# Mutational analysis of a minibinder against a carrier domain-containing protein

The target was a carrier domain-containing protein from Actinomycetes, possibly a single domain of it.

Target sequence: MASAPWNETFETALRRGLPGLPAGEALPADVPLDAYGLDSLALIGVVGALETAFGVGLTGRVTVPVRTLTARLLWRAVETARRADGDDGRAGGAGTPGPSPWALA

Starting binder: MSEKLRKFLESLRKKAKERGISKEEFKRLLRHQIERGLGLLIYIMRDEGFTEKEIKEVRPTLPEDVKEFIKELEKSPNN

Here is the predicted structure of the unmutated complex.
Amino acid sequence: MASAPWNETFETALRRGLPGLPAGEALPADVPLDAYGLDSLALIGVVGALETAFGVGLTGRVTVPVRTLTARLLWRAVETARRADGDDGRAGGAGTPGPSPWALA
Amino acid sequence: MSEKLRKFLESLRKKAKERGISKEEFKRLLRHQIERGLGLLIYIMRDEGFTEKEIKEVRPTLPEDVKEFIKELEKSPNN
Repeated sequence: MASAPWNETFETALRRGLPGLPAGEALPADVPLDAYGLDSLALIGVVGALETAFGVGLTGRVTVPVRTLTARLLWRAVETARRADGDDGRAGGAGTPGPSPWALA
Repeated sequence: MSEKLRKFLESLRKKAKERGISKEEFKRLLRHQIERGLGLLIYIMRDEGFTEKEIKEVRPTLPEDVKEFIKELEKSPNN
């Protein structure tokens, strides 16, 4: 039973950009991510990992100021991108994250 | 490339060094952004105080400027 509005792939990729969030602590949906140490470099890494993992483009879908960006808003960007690509009849592209500090093995 | 863009890219490199991210991984992150379009980089530039005028001035050459920054990193023996 999942208590988060997103899946494990999203949470794992995002947590890699949040050094201030303890591993045992739940990722809140509506807390600005800069509270957990998200900065411009981490955002580049996280967005890249999400694009690879979900096989989507997120260009132009993160439009709020970085200081107000939350996990919910980022997940909605991923969802919107997946709907734009997946509803055309292609789902489950094999987007494995590349070798990087932000990627999952 | 403009001085403001150079300072921005150097600030990203500084953050990468502070987090222990190698030069090779940092270059990979930038190359990935070039491949996906530079919209995220522009969004971050705007968030960090680039005006719309400054963005319009850098945007036509931004892919080449980022590639040049990567080449400059390759010339350095530093991590």

All structures were predicted, and every binding outcome was inferred from them rather than measured.

(1) E25D/L29P changed helix 2 of the starting binder, the initial reference. Glu25 had rested against target Pro101, while Leu29 grazed target Leu41, Ile44, Gly45 and Trp102. The mutant scored below the reference. Both new residues contacted target Trp102, but several helix 1 contacts were lost. Proline may have distorted helix 2, although its effect was not isolated.

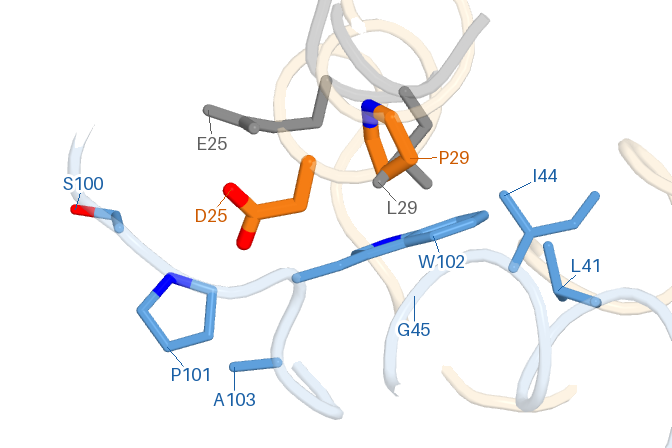
E25D/L29P near target Leu41, Ile44, Gly45, Pro101 and Trp102, with old side chains in gray, new ones in orange and target residues in blue. These views use one predicted model apiece and draw its polar contacts as dashes; the text follows the consensus of the predictions, so the two can differ.

(2) R36K/L40F replaced Arg36, which formed a salt bridge with target Glu51 and hydrogen bonds with target Val56 and Thr59, and Leu40, which lay against target Ile44 and Val47. The predicted effect was positive, and this mutant became the reference. Lys36 retained only the packing against Glu51, whereas Phe40, in helix 3, additionally reached target Leu43 and Val62. Fuller coverage of this hydrophobic patch was a plausible cause, but neither mutation was tested alone.

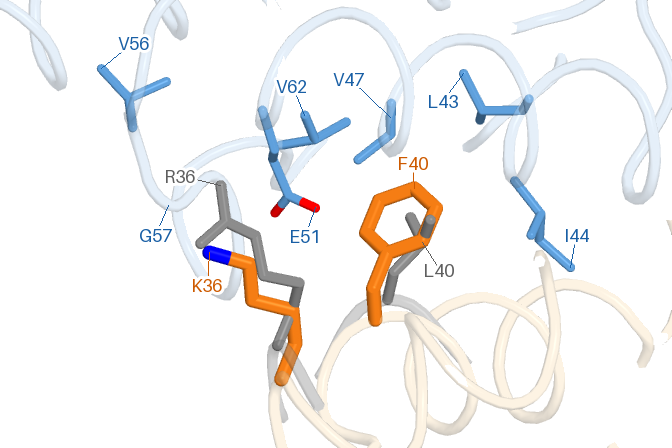
R36K/L40F with target Leu43, Ile44, Val47, Glu51, Val56 and Val62.

(3) R19P/G39N altered helices 1 and 3. Binder Arg19 had paired with target Asp39, hydrogen-bonded to the target's Gly37 backbone and touched its Pro19 and Ala42; binder Gly39 only brushed target Thr59. The mutant scored far below the reference and could not be placed confidently on the target. Losing the salt bridge and introducing a helix-breaking proline could explain this, though Asn39 may have contributed.

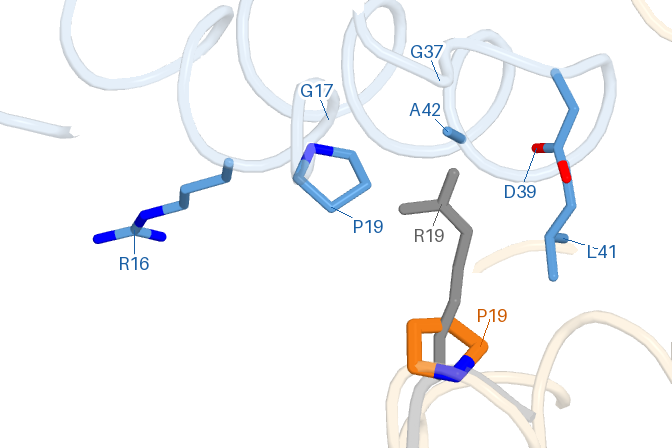
R19P beside target Pro19, Gly37, Asp39 and Ala42.

(4) L12F/Y43F involved Leu12, which contacted target Leu41 and Ile44, and Tyr43, which met target Val62 and Val66 and hydrogen-bonded to the target's Val64 backbone. The pair was predicted to impair binding greatly. Both phenylalanines preserved the packing, and Phe12 also touched target Ser40, but the bond to Val64 disappeared. The missing hydroxyl, extra bulk at position 12, or both may have been responsible.

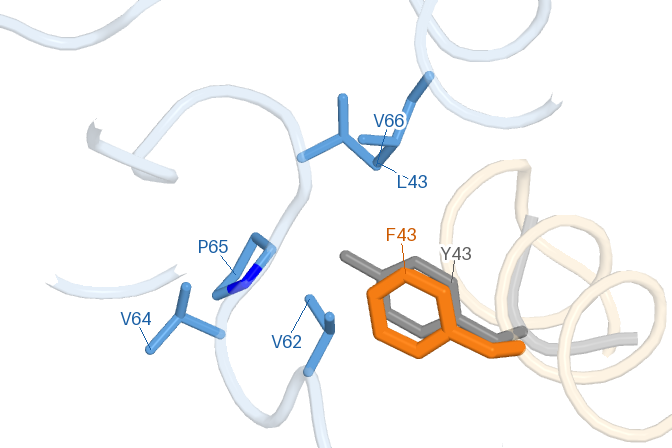
Y43F with target Val62, Val64 and Val66.

(5) K36R/K71R exchanged two lysines: Lys36 leaned on target Glu51, and Lys71, in helix 4, had no stable target contact. The predicted effect was neutral, and the reference was retained. Arg36 recovered the salt bridge to Glu51 and the hydrogen bond to the target's Val56 backbone, while Arg71 stayed outside the interface. The added polar contacts thus came with no net gain.

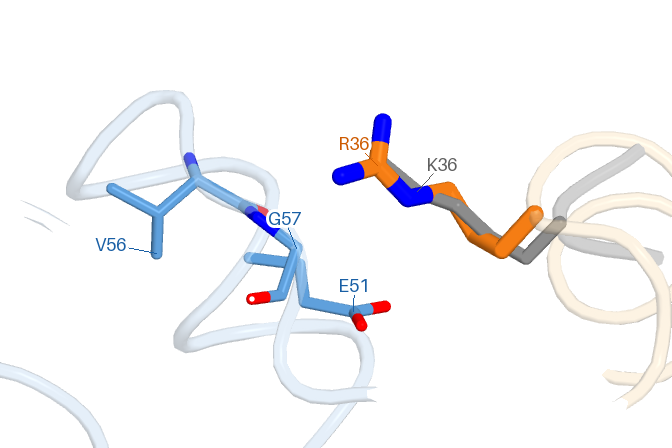
K36R near target Glu51, Val56 and Gly57.

(6) L41F/Y43G changed helix 3, where binder Leu41 lightly touched target Ile44 and Tyr43 engaged target Val62, Val64 and Val66. The predicted effect was strongly negative. Phe41 settled against target Ile44, but Gly43 made no lasting contact, the binder shifted, and its Lys15 and Ala16 left target Leu41. Removal of the tyrosine, compounded by glycine's low helix propensity, was a likely but unisolated cause.

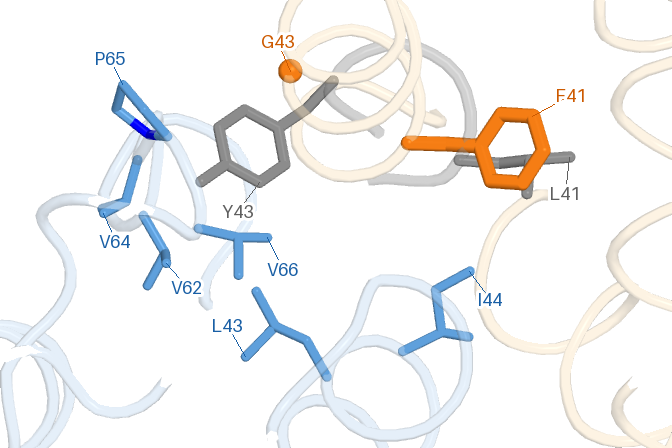
L41F/Y43G with target Ile44, Val62, Val64 and Val66.

(7) L29R replaced a helix 2 leucine that lay over target Gly45. This mutant scored below the reference. Arg29 still touched Gly45, but binder Arg19 lost its bond to target Gly37, and binder Gln33 no longer met target Ile44. A long, charged side chain probably fitted poorly beside this nonpolar surface.

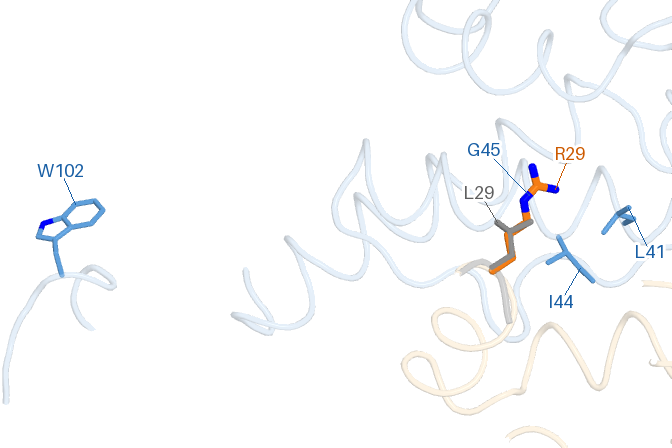
L29R near target Leu41, Ile44, Gly45 and Trp102.

(8) R19E/I44V reversed the charge of Arg19, the partner of target Asp39, and shortened binder Ile44, which touched the target's own Ile44. Binding was predicted to be severely impaired. Glu19 placed a negative charge beside Asp39, Val44 contacted target Ser40 and Ile44, and binder Ala16 lost target Leu41. Repulsion was the simplest explanation, although a cost from the valine could not be excluded.

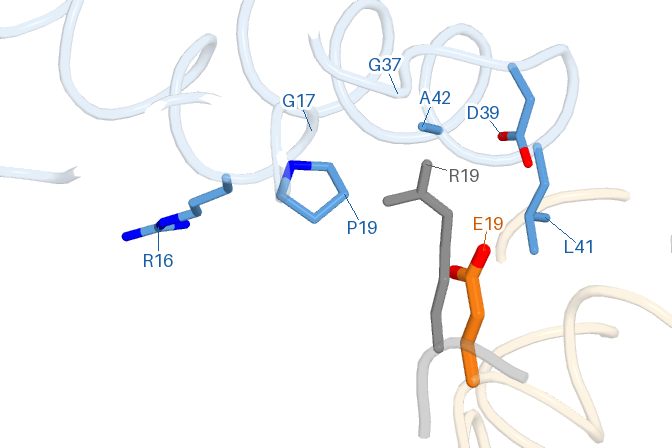
R19E beside target Gly37, Asp39, Leu41 and Ala42.

(9) K71R was made alone, at the helix 4 lysine that lacked a stable target contact. The mutant scored above the reference and replaced it. Arg71 had no steady partner on the target either, so the contacts did not explain the gain. Because mutant 5 differed from this one only by carrying Arg36, lysine appeared preferable at that position.

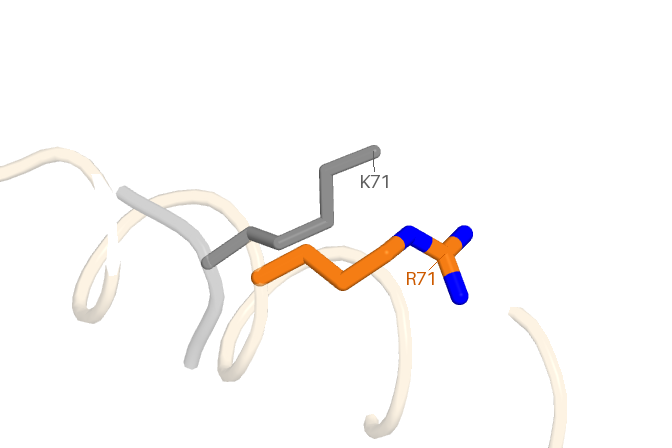
K71R, with no target residue near enough to be drawn.

(10) L29R was next made in the reference carrying Arg71, where Leu29 still covered target Gly45. The predicted effect was strongly negative. Arg29 kept that contact and binder Ile21 reached target Leu41, but binder Lys15 lost Leu41 and Arg19 again lost its bond to target Gly37. The recurrence suggested that arginine here disturbed the seating of helix 1.

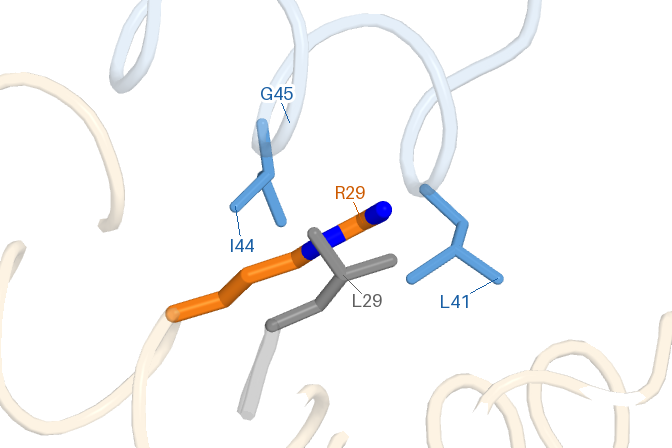
L29R with target Leu41, Ile44 and Gly45.

(11) H32R/E48D altered His32, which touched target Gly48 and hydrogen-bonded to target Glu51, and Glu48, which hydrogen-bonded to target Ser40. The mutant scored far below the reference. Arg32 formed a salt bridge with Glu51 and hydrogen bonds to target Thr52 and the Gly48 backbone. However, Asp48 lost Ser40, and binder Leu29 and Lys36 also lost contacts. Aspartate was probably too short, and the arginine may have displaced its neighbours.

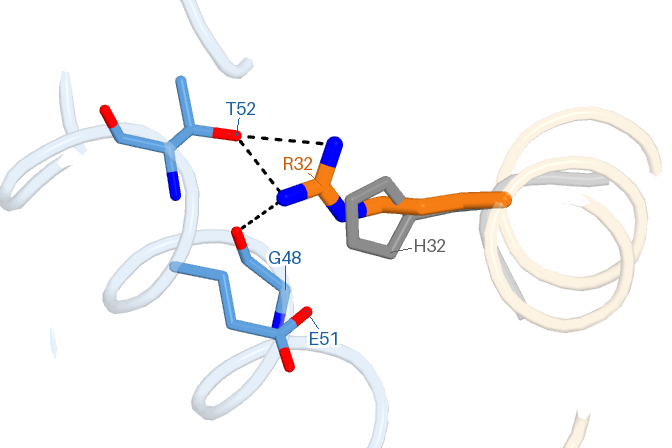
H32R near target Gly48, Glu51 and Thr52.

(12) A16Y/L29T changed Ala16, which sat against target Leu41, and Leu29, over target Gly45. These mutations were predicted to impair binding greatly, and no reliable arrangement of the complex emerged. Tyrosine may have been too large for the space, or the shorter, polar threonine may have weakened packing.

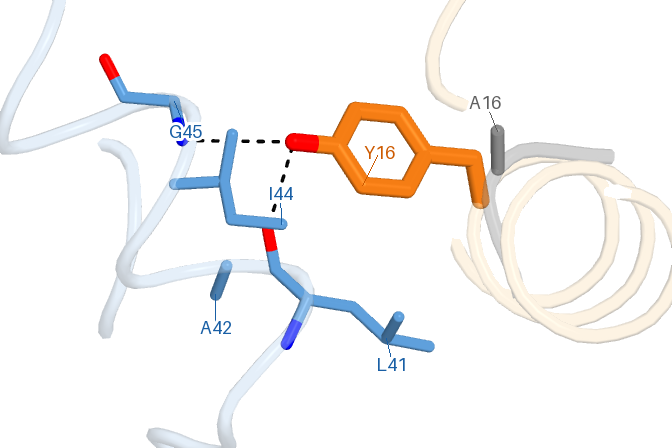
A16Y with target Leu41, Ala42, Ile44 and Gly45.

(13) L29R/P63I replaced the leucine facing target Gly45 and a helix 4 proline with no persistent target contact. The predicted effect was negative. Arg29 still met Gly45, and Ile63 remained off the interface. The penalty was milder than for L29R alone in the same reference, a difference the contacts did not account for.

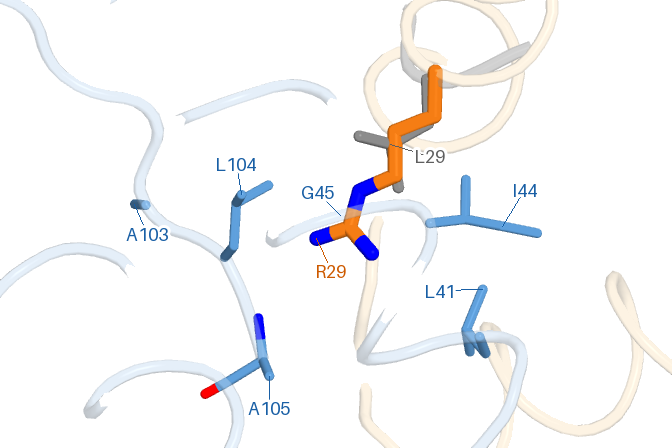
L29R near target Leu41, Ile44, Gly45 and Leu104.

(14) E35A removed a helix 2 glutamate that did not consistently touch the target. The mutant scored below the reference. Ala35 likewise made no stable contact, leaving the result unexplained by the interface.

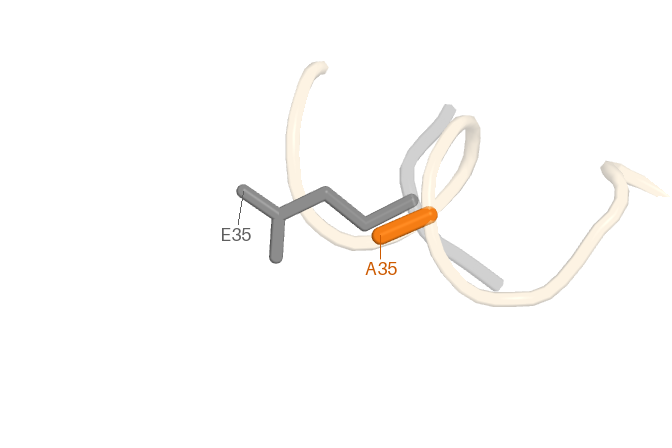
E35A, with no target residue within drawing distance.

(15) K56E reversed the charge of a helix 4 lysine that had no steady partner on the target. The mutant scored about level with the reference and was not carried forward. Glu56 also stayed clear of the target, consistent with a tolerant position.

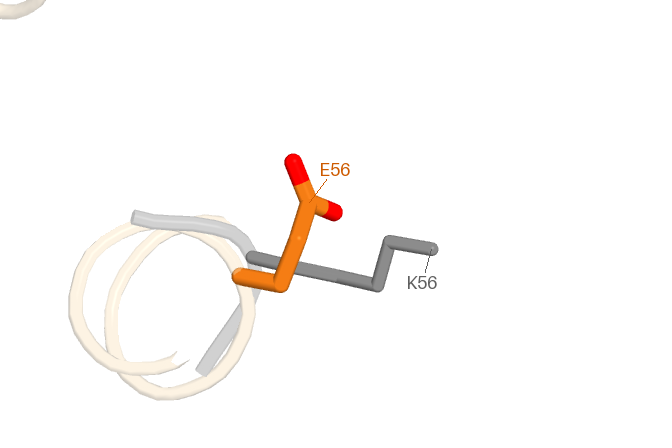
K56E, with no target residue close enough to show.

(16) D47T replaced a helix 3 aspartate that rested against target Val66 and hydrogen-bonded to its backbone. The predicted effect was strongly negative. Thr47 kept the packing but not the hydrogen bond. Binder Ala16 and Leu29 also lost contacts, and Arg19 gave up its bond to target Gly37 while gaining contact with target Leu41. The carboxylate may therefore have helped to position the whole binder.

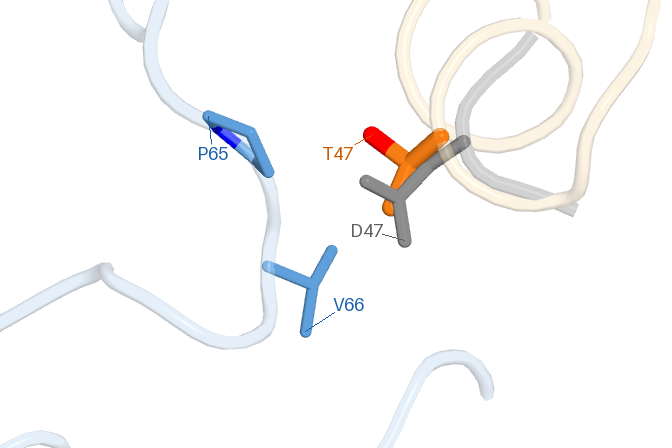
D47T beside target Pro65 and Val66.

The best design was mutant 9, which carried R36K/L40F/K71R, scored far above the starting binder and had a confidently predicted interface.

Final binder: MSEKLRKFLESLRKKAKERGISKEEFKRLLRHQIEKGLGFLIYIMRDEGFTEKEIKEVRPTLPEDVKEFIRELEKSPNN

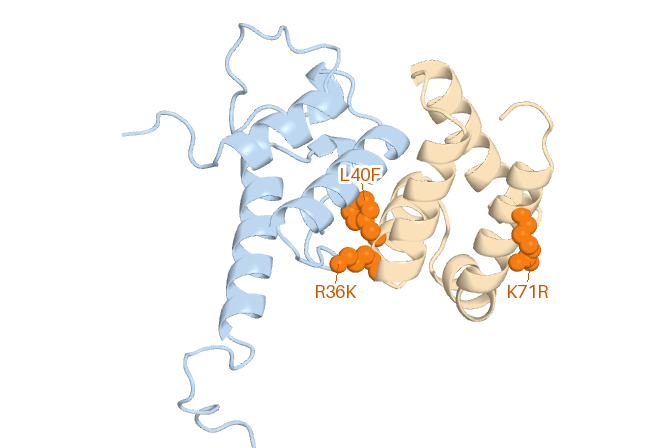
The final complex, with the target in pale blue, the binder in pale orange and the R36K/L40F/K71R side chains as orange spheres.

Overall, the predictions favored a hydrophobic centre. Binder Leu12, Ala16 and Phe26 surrounded target Leu41, while Phe40 spanned target Leu43, Ile44, Val47 and Val62. Over target Gly45, leucine at binder position 29 was consistently preferred to arginine. An aromatic ring at position 40 and a small residue at 16 also appeared suitable, although that evidence came from paired mutations.

Around this centre, the predictions favored polar side chains of matching charge and reach. The clearest case was binder Asp47, bonded to the target's Val66 backbone. Paired mutations also supported Arg19 opposite target Asp39 and Gly37, Tyr43 at the target's Val64 backbone, Glu48 at target Ser40, and His32 and Lys36 beside target Glu51. Binder Glu35 and Arg71 were preferred for no evident interfacial reason. The predictions disfavored mutants that put proline or glycine into the contacting helices, set an acid beside target Asp39, or gained new polar contacts while giving up established ones.